Nanobody substitutions against a DUF2267 domain-containing protein

Target, a DUF2267 domain-containing protein from a Planctomycetaceae bacterium: MKATEIHERFAKAVGILVEEPGGIKDRLMIAFISQLSEIPVPVDLPEPFAAEFDSISFEIDSDGRRGDEGTVSKELKNISTDEASRIARRIYGLFLAMNNLQEFAVCT

Starting nanobody, numbered sequentially rather than by an antibody scheme: EVQLVESGGGVVQPGGSLRLSCVASRITVSLVIMAWYRQTPGNQRDWLATIDKKGKPYYADSVKGRFTVSRDNAKNTVYLQMNSLRPEDTALYYCRDLTNDYWGQGTLVTVSS

Co-folded model of the target and the binder:
């Protein structure tokens, strides 16, 4: 998956976290399922972005990374709202960092 | 243009069951991420369930164990089976293509004695 596609998926995930109604856990679940879950791990990004995404992806979807398909929703349901907020901030931080790598000066 | 057409809403007694359908055109339901939402009279759209491209379902806590999302690729249709219905399930139910951000028109479900 190309870095520009990964960046676009992050932009859409951040959009969902901001715009969707409901609690942060539901918004995080929707954002991850719809935009981030198909990004392969290990991700093809420069370090340290690769390590950060792999950590975020494992924390949300540890069983999906092992090929177990029935447990992703259980992982997301078992985190606290504080943990979900921290993960959402990490997604946003990684998105901002990717802006600096690729197209920040061009996209403005 | 993409169209999502919900059907199967109606009036049902508490404890009853309904099956909602969402027929899609101009998209293939197995190539996108489909979801169900509902909107109560308080004007909030709440996420209920998602089915991913692999057919894996995801549920909000409020409906887990009572609602089941499924897909029939041959009919290009997504379903919401609703069991053990309660008066608080009374709402307008929407199908959504989460991948492309398209909404259906909604189908009304009323749970009343």
């Amino acid at each position: 998956m190309k870095a520009t596609e990964i960046h676009e998926r992050f932009a859409k995930a951040v959009g969902i976290l901001v715009e969707e109604p409901g609690g942060i856990k539901d918004r995080l679940m929707i954002a991850f399922i719809s935009q981030l879950s198909e990004i392969p791990v290990p991700v093809d990004l420069p370090e340290p972005f690769a390590a950060e995404f792999d950590s975020i992806s494992f924390e949300i979807d540890s069983d999906g990374r092992r090929g177990d398909e029935g447990t992703v929703s259980k992982e997301l349901k078992n985190i606290s709202t504080d943990e979900a907020s921290r993960i959402a901030r990490r997604i946003y931080g990684l998105f901002l960092a990717m802006n600096n790598l690729q197209e920040f000066a061009v996209c403005t | 243009e993409v169209q999502l057409v919900e059907s199967g809403g109606g009036v049902v007694q508490p404890g009853g069951s309904l099956r909602l359908s969402c027929v899609a055109s101009r998209i293939t339901v197995s190539l996108v991420i489909m979801a169900w939402y509902r909107q109560t009279p308080g004007n909030q759209r709440d996420w209920l369930a998602t089915i991913d491209k692999k057919g894996k379902p995801y549920y909000a806590d409020s409906v887990k164990g009572r609602f089941t999302v499924s897909r029939d690729n041959a009919k290009n249709t997504v379903y919401l089976q609703m069991n053990s219905l309660r008066p608080e399930d009374t709402a307008l139910y929407y199908c959504r293509d989460l991948t492309n951000d398209y909404w259906g028109q909604g189908t009304l479900v009323t749970v009343s004695s």

All structures and changes in binding described here were predicted, not measured.

1. The first variant combined Y58→K in the nanobody's CDR2 with R96→V and L98→M in CDR3. Y58 had packed against target M29, I33 and V72, R96 had formed a salt bridge with target E20, and L98 had rested on target I30 and S34. Computed binding went down, and no reliable pose emerged. Losing either the aromatic ring or the charge pair could have contributed, but the substitutions could not be separated.

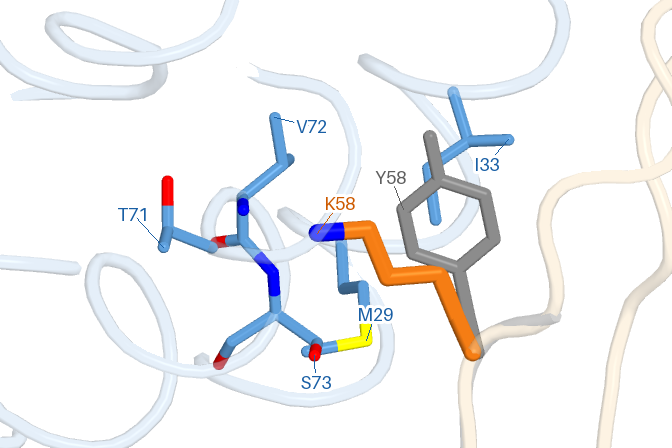
Y58→K laid onto the earlier pose near target M29, I33 and T71–S73, with the old side chain gray, the new one orange and target residues blue. Each close-up shows one of several predicted models, with close polar atoms joined by dashes; a bond that most other predictions lack is treated as absent in the text.

2. Again on the starting design, Y58→V and L98→H replaced the residues lying against the target's helical M29–S34 stretch. Computed binding fell, and the nanobody could not be placed with confidence. Valine has less reach than tyrosine and histidine is more polar than leucine, so either might have covered this largely nonpolar surface less well.

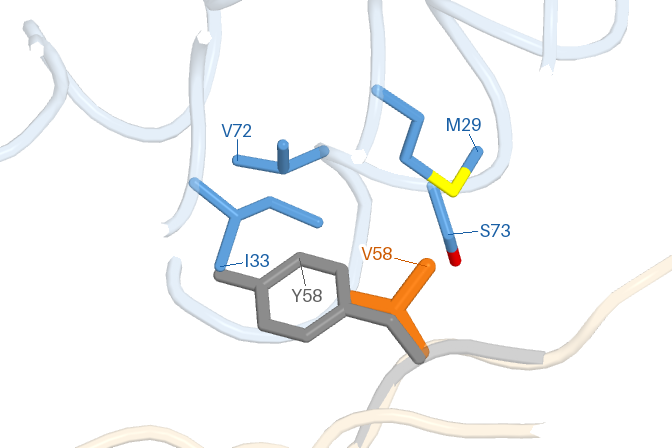
Y58→V laid onto the earlier pose near target M29, I33, V72 and S73.

3. I33→L changed a CDR1 residue that packed on target I33 and S34, while Y59→N changed a CDR2 residue that only grazed target M29. Computed binding held about level. The leucine kept S34 but lost target I33, N59 made no lasting contact, and nanobody D61 gained a salt bridge to target K25. These shifts may have offset one another, and the starting design remained the current lead.

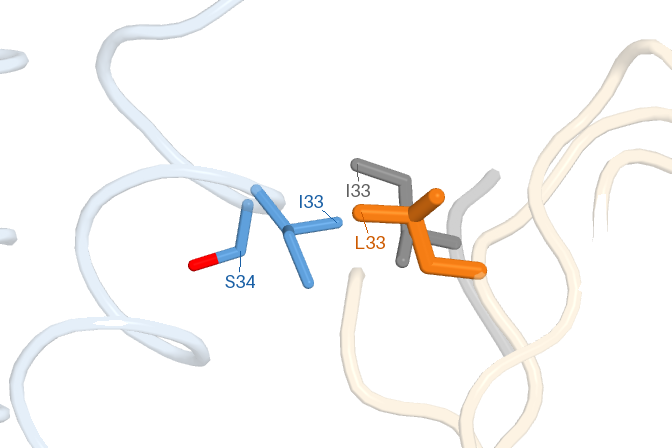
Nanobody I33→L beside target I33 and S34.

4. Y58→I was paired with L98→E, at the positions covering target M29, I33 and V72 and target I30 and S34, respectively. The result was lower computed binding, with no dependable pose. A carboxylate is costly to bury against an isoleucine such as I30, although the missing tyrosine could equally have been responsible.

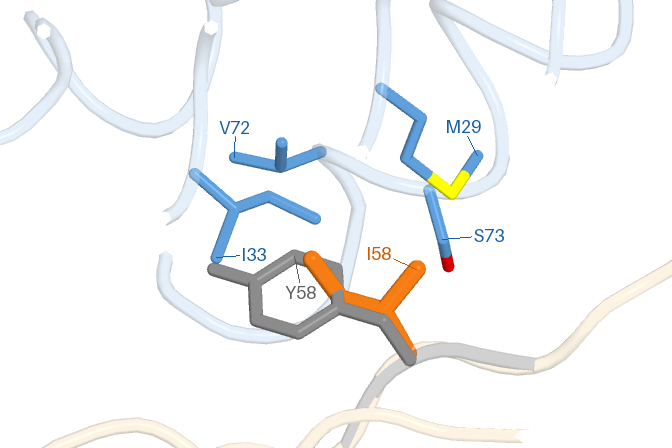
Y58→I laid onto the earlier pose near target M29, I33, V72 and S73.

5. K53→N alone replaced the CDR2 lysine that lay against target E38 and formed a salt bridge with it. Computed binding dropped, and the pose became uncertain. Asparagine is shorter and uncharged, which suggested that a long, positive side chain helped anchor the nanobody at this acidic loop residue.

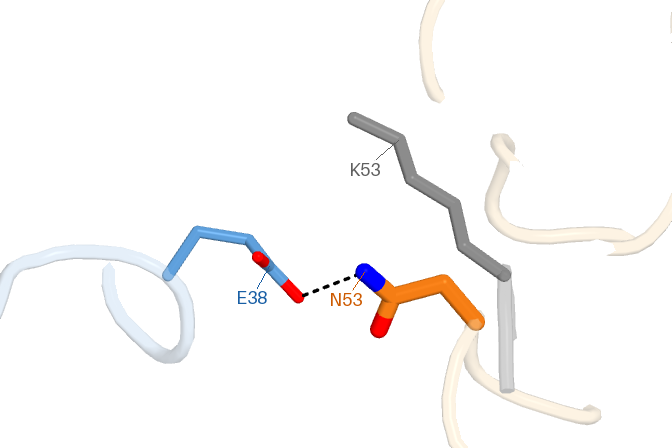
K53→N beside target E38.

6. Y58→I was next made by itself, changing the side chain over target M29, I33 and V72. Computed binding went down, again without a trustworthy pose. Hydrophobicity alone was evidently insufficient: a branched side chain probably could not span the patch as the flat ring had.

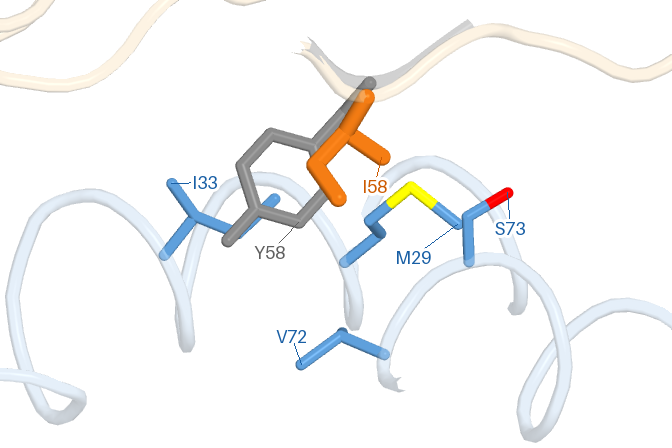
Y58→I beside target M29, I33, V72 and S73.

7. I33→V shortened the nanobody side chain on target I33 and S34, and K56→D reversed the charge of a CDR2 residue that brushed target E69, G70 and T71. Computed binding went up, and this variant became the current lead. V33 kept the isoleucine's contacts, while D56 packed on G70. The shorter side chains may have allowed a closer fit, but neither was tested alone, and charge did not readily explain an aspartate succeeding near E69.

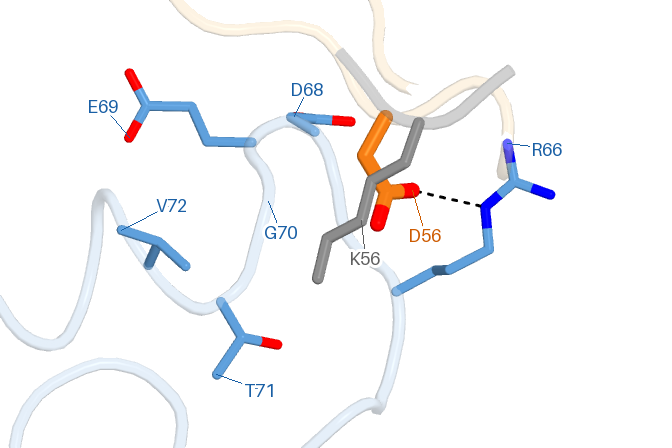
K56→D beside target R66 and D68–V72.

8. In the current lead, L98 packed on target I30 and S34 and made a backbone hydrogen bond to target Q35. With L98→H, computed binding declined. The histidine kept the packing and also reached target I16, but the hydrogen bond disappeared. Its rigid, polar ring probably fitted between the isoleucines less comfortably than leucine.

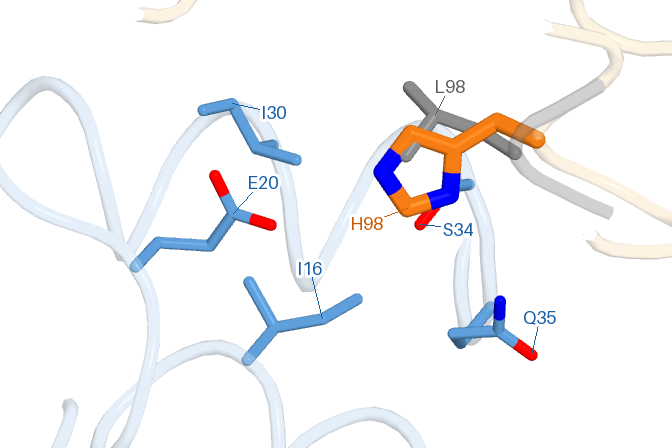
L98→H among target I16, E20, I30, S34 and Q35.

9. K53→R altered the partner of target E38, and Y58→A removed a ring that now touched target M29, I33, G70, V72 and S73. Computed binding was essentially unchanged, and the current lead stayed. R53 kept the salt bridge and added hydrogen bonds to the backbone of target I33 and S34, though it sat near the like-charged target R9. A58 retained only M29, and nanobody L98 lost S34. Arginine's extra bonds may have compensated for the lost packing, but it was never tried alone.

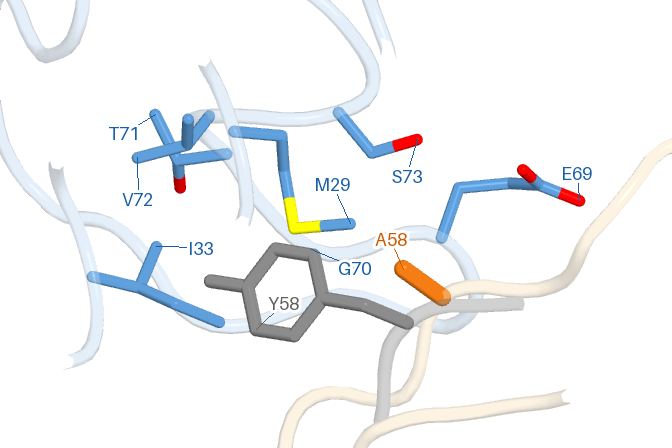
Y58→A beside target M29, I33 and E69–S73.

10. Y58→H put a smaller ring on the same broad patch, and Y59→F removed a hydroxyl from a residue at the fringe of target M29. Computed binding slipped below that of the current lead. H58 touched only target I33, and F59 had no persistent contact. Reduced coverage at position 58, with no new bonds to offset it, was the likelier cause.

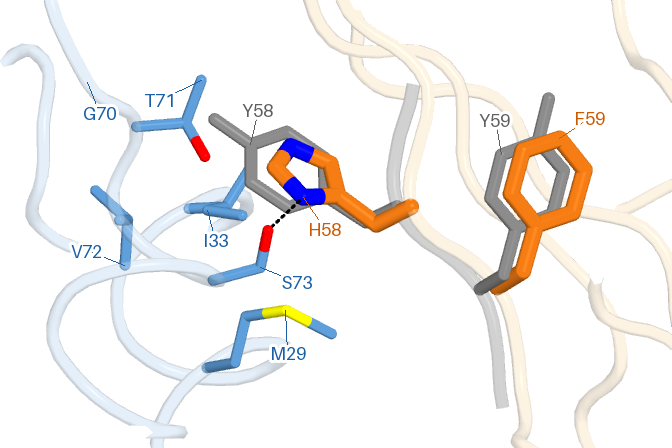
Y58→H and Y59→F with target M29, I33 and G70–S73.

11. T50→I replaced a CDR2 threonine in marginal contact with target I33. Computed binding rose, making this the current lead. I50 lightly touched target M29, I30 and I33. Nanobody W47 gained a hydrogen bond to target D26 and T99 a backbone hydrogen bond to target Q35, while Y58 lost target V72. A nonpolar side chain probably suited this hydrophobic patch better and may have helped its neighbors settle.

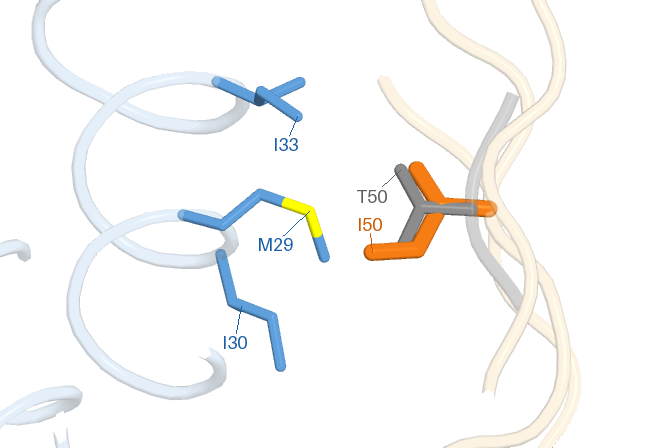
T50→I facing target M29, I30 and I33.

12. Y58→N exchanged the ring, now on target M29, I33 and S73, for a small amide. Computed binding decreased. N58 kept M29 and I33 but not S73, and nanobody I50 packed onto target I30. Even with that added contact, a short polar group seemed a poorer cover for the patch than tyrosine.

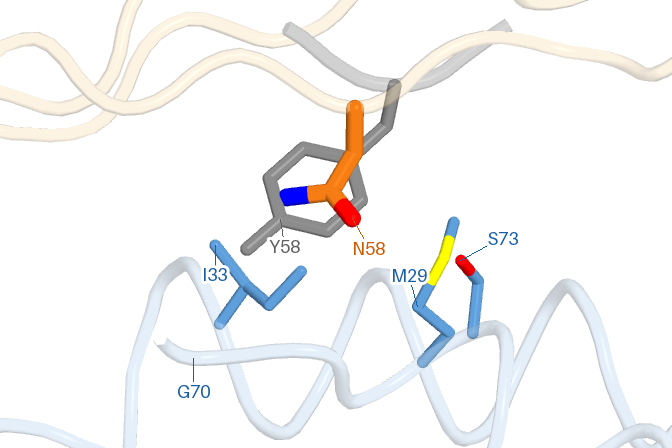
Y58→N beside target M29, I33, G70 and S73.

13. K53→N and Y58→K were combined with T99→H in CDR3. K53 had paired with target E38 near target R9, Y58 had covered target M29, I33 and S73, and T99 had made the backbone hydrogen bond to target Q35. Computed binding fell sharply. N53 offered E38 a hydrogen bond in place of the salt bridge, K58 kept the tyrosine's partners, and H99 kept Q35 while adding packing and a hydrogen bond at target S34. Contacts remained plentiful, so the likely costs were the lost charge pair and a charge on nonpolar surface, in unknown proportions.

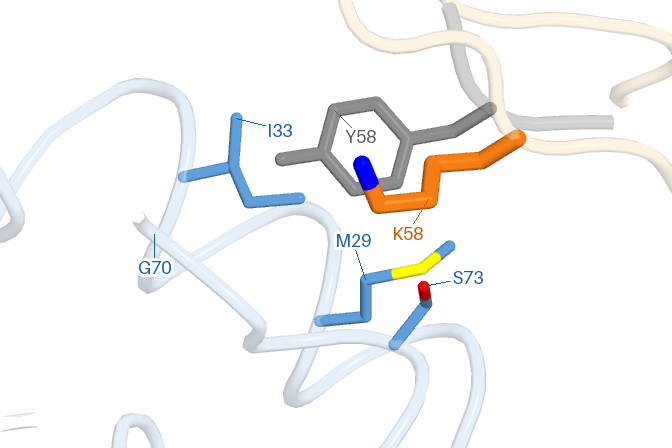
Y58→K beside target M29, I33, G70 and S73.

14. T28→I in CDR1 and D56→Q in CDR2 changed residues that had no stable target contact in the current lead. Computed binding barely moved, and neither was carried forward. I28 stayed clear of the target, while Q56 and Y58 both picked up packing on target T71. That extra touch at the loop apparently added little.

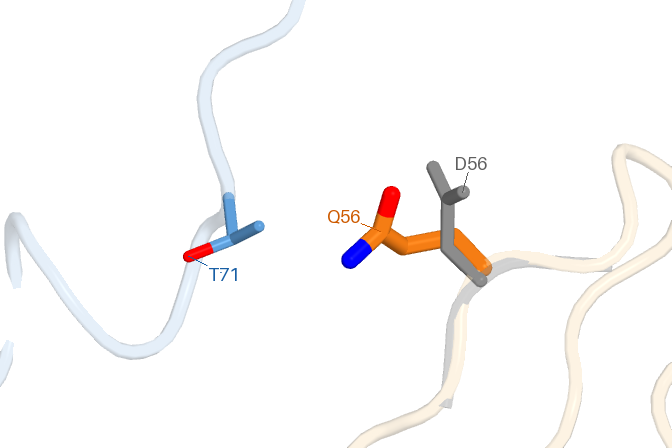
D56→Q beside target T71.

15. G55→E, D56→Q and P57→L rewrote a CDR2 stretch that lacked consistent contact with the target. Computed binding went up, and all were carried into the current lead. E55 made no steady contact, but Q56 packed on target G70 and hydrogen-bonded to the backbone of target T71, and L57 formed a backbone-to-backbone hydrogen bond with G70. Proline has no backbone NH and restricts the chain, so replacing it plausibly allowed this pairing. D56→Q had not helped in variant 14, which pointed to its neighbors or to the combination.

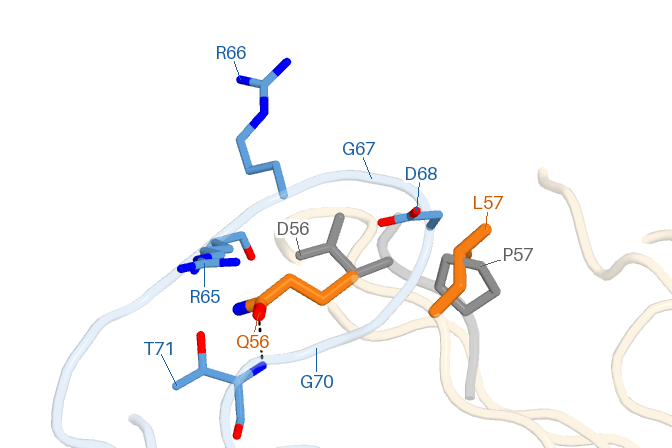
D56→Q and P57→L beside target R65–D68, G70 and T71.

16. L98→F enlarged the CDR3 residue that packed on target I30 and made a backbone hydrogen bond to target Q35. Computed binding went down steeply. F98 kept both and added target I16 and S34, but neighboring T99 lost its own backbone bond to Q35. As with histidine, a ring reached farther yet seemed to disturb how CDR3 lay against the target.

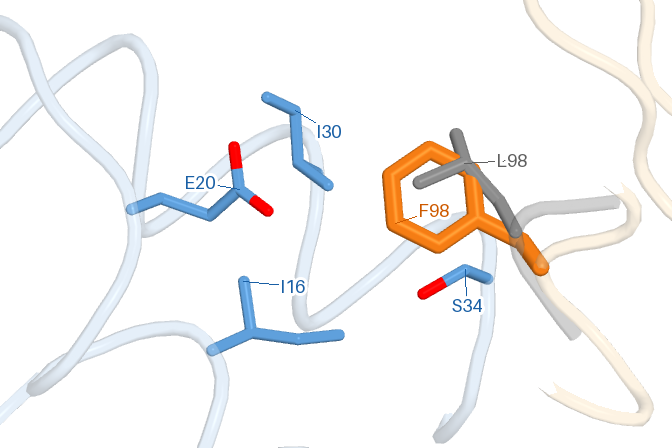
L98→F among target I16, E20, I30 and S34.

17. D52→N and E55→G removed CDR2 charges that had no regular target partner, and Q56→K replaced the glutamine engaging target G70 and T71. Computed binding was lower. N52 and G55 remained unengaged, and K56 kept G70 but lost the hydrogen bond to T71. Also gone were the L57 backbone bond to G70 and a salt bridge from framework K64 to target E69. The hold on this loop appeared to loosen, though no one substitution could be blamed.

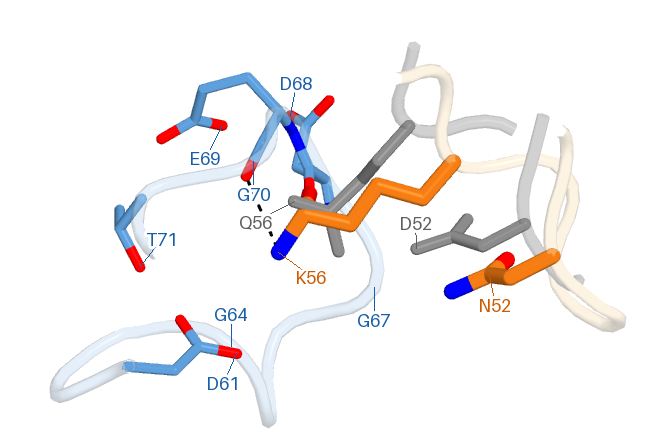
Q56→K and D52→N with target D61, G64 and G67–T71.

18. L57→R changed the residue whose backbone paired with target G70, and Y59→R changed one without a settled contact. Computed binding stayed about the same, so the current lead was kept. R57 preserved the G70 bond and added a backbone-to-backbone bond with target D68, while R59 found no partner. Position 57 seemed to act mainly through its backbone.

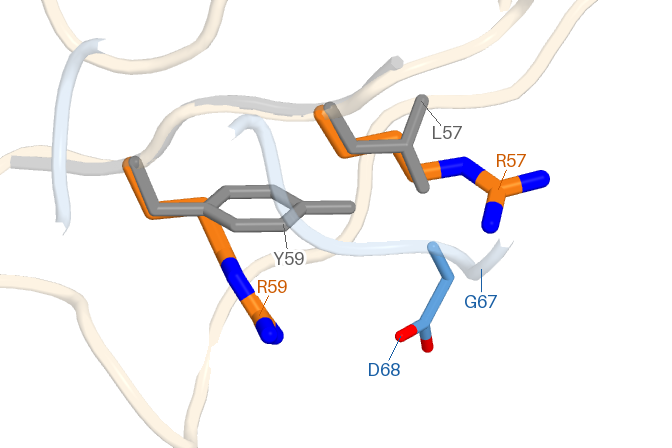
L57→R and Y59→R beside target G67 and D68.

The best design was variant 15, carrying I33→V, T50→I, G55→E, K56→Q and P57→L relative to the start. Its computed binding was far above that of the starting nanobody, although its predicted interface was only moderately confident.

Final sequence: EVQLVESGGGVVQPGGSLRLSCVASRITVSLVVMAWYRQTPGNQRDWLAIIDKKEQLYYADSVKGRFTVSRDNAKNTVYLQMNSLRPEDTALYYCRDLTNDYWGQGTLVTVSS

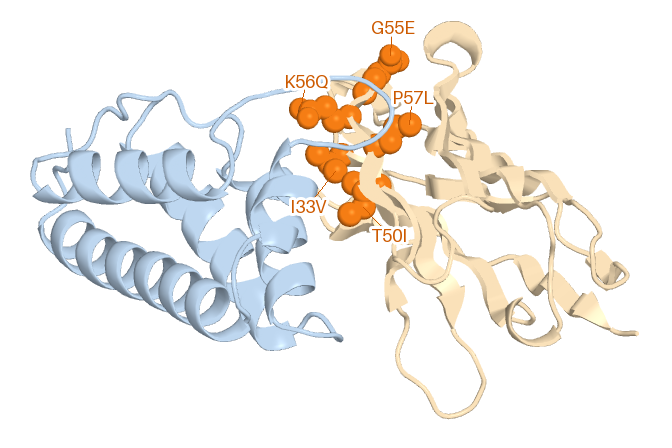
The final complex, with the target pale blue, the nanobody pale orange and the side chains that differ from the start as orange spheres.

The predictions favored nonpolar cover for target M29, I30 and I33, supplied by nanobody W47, I50, Y58 and L98, with V33 beside target S34. Tyrosine was preferred at 58, where replacements lowered computed binding except for alanine accompanied by K53→R. Leucine was preferred at 98, where rings were best avoided, apparently to preserve the backbone bonds from L98 and T99 to target Q35.

Around that patch, the predictions favored a long, positive side chain at 53 for target E38, rather than asparagine. At the target's G70–T71 loop, they favored glutamine at 56 together with a non-proline residue at 57 able to pair through its backbone. Y37 and R96 at target E20, and K64 at target E69, completed the main polar contacts, though none was tested alone. Positions 28 and 59 offered little, and extra contacts alone did not reliably raise computed binding.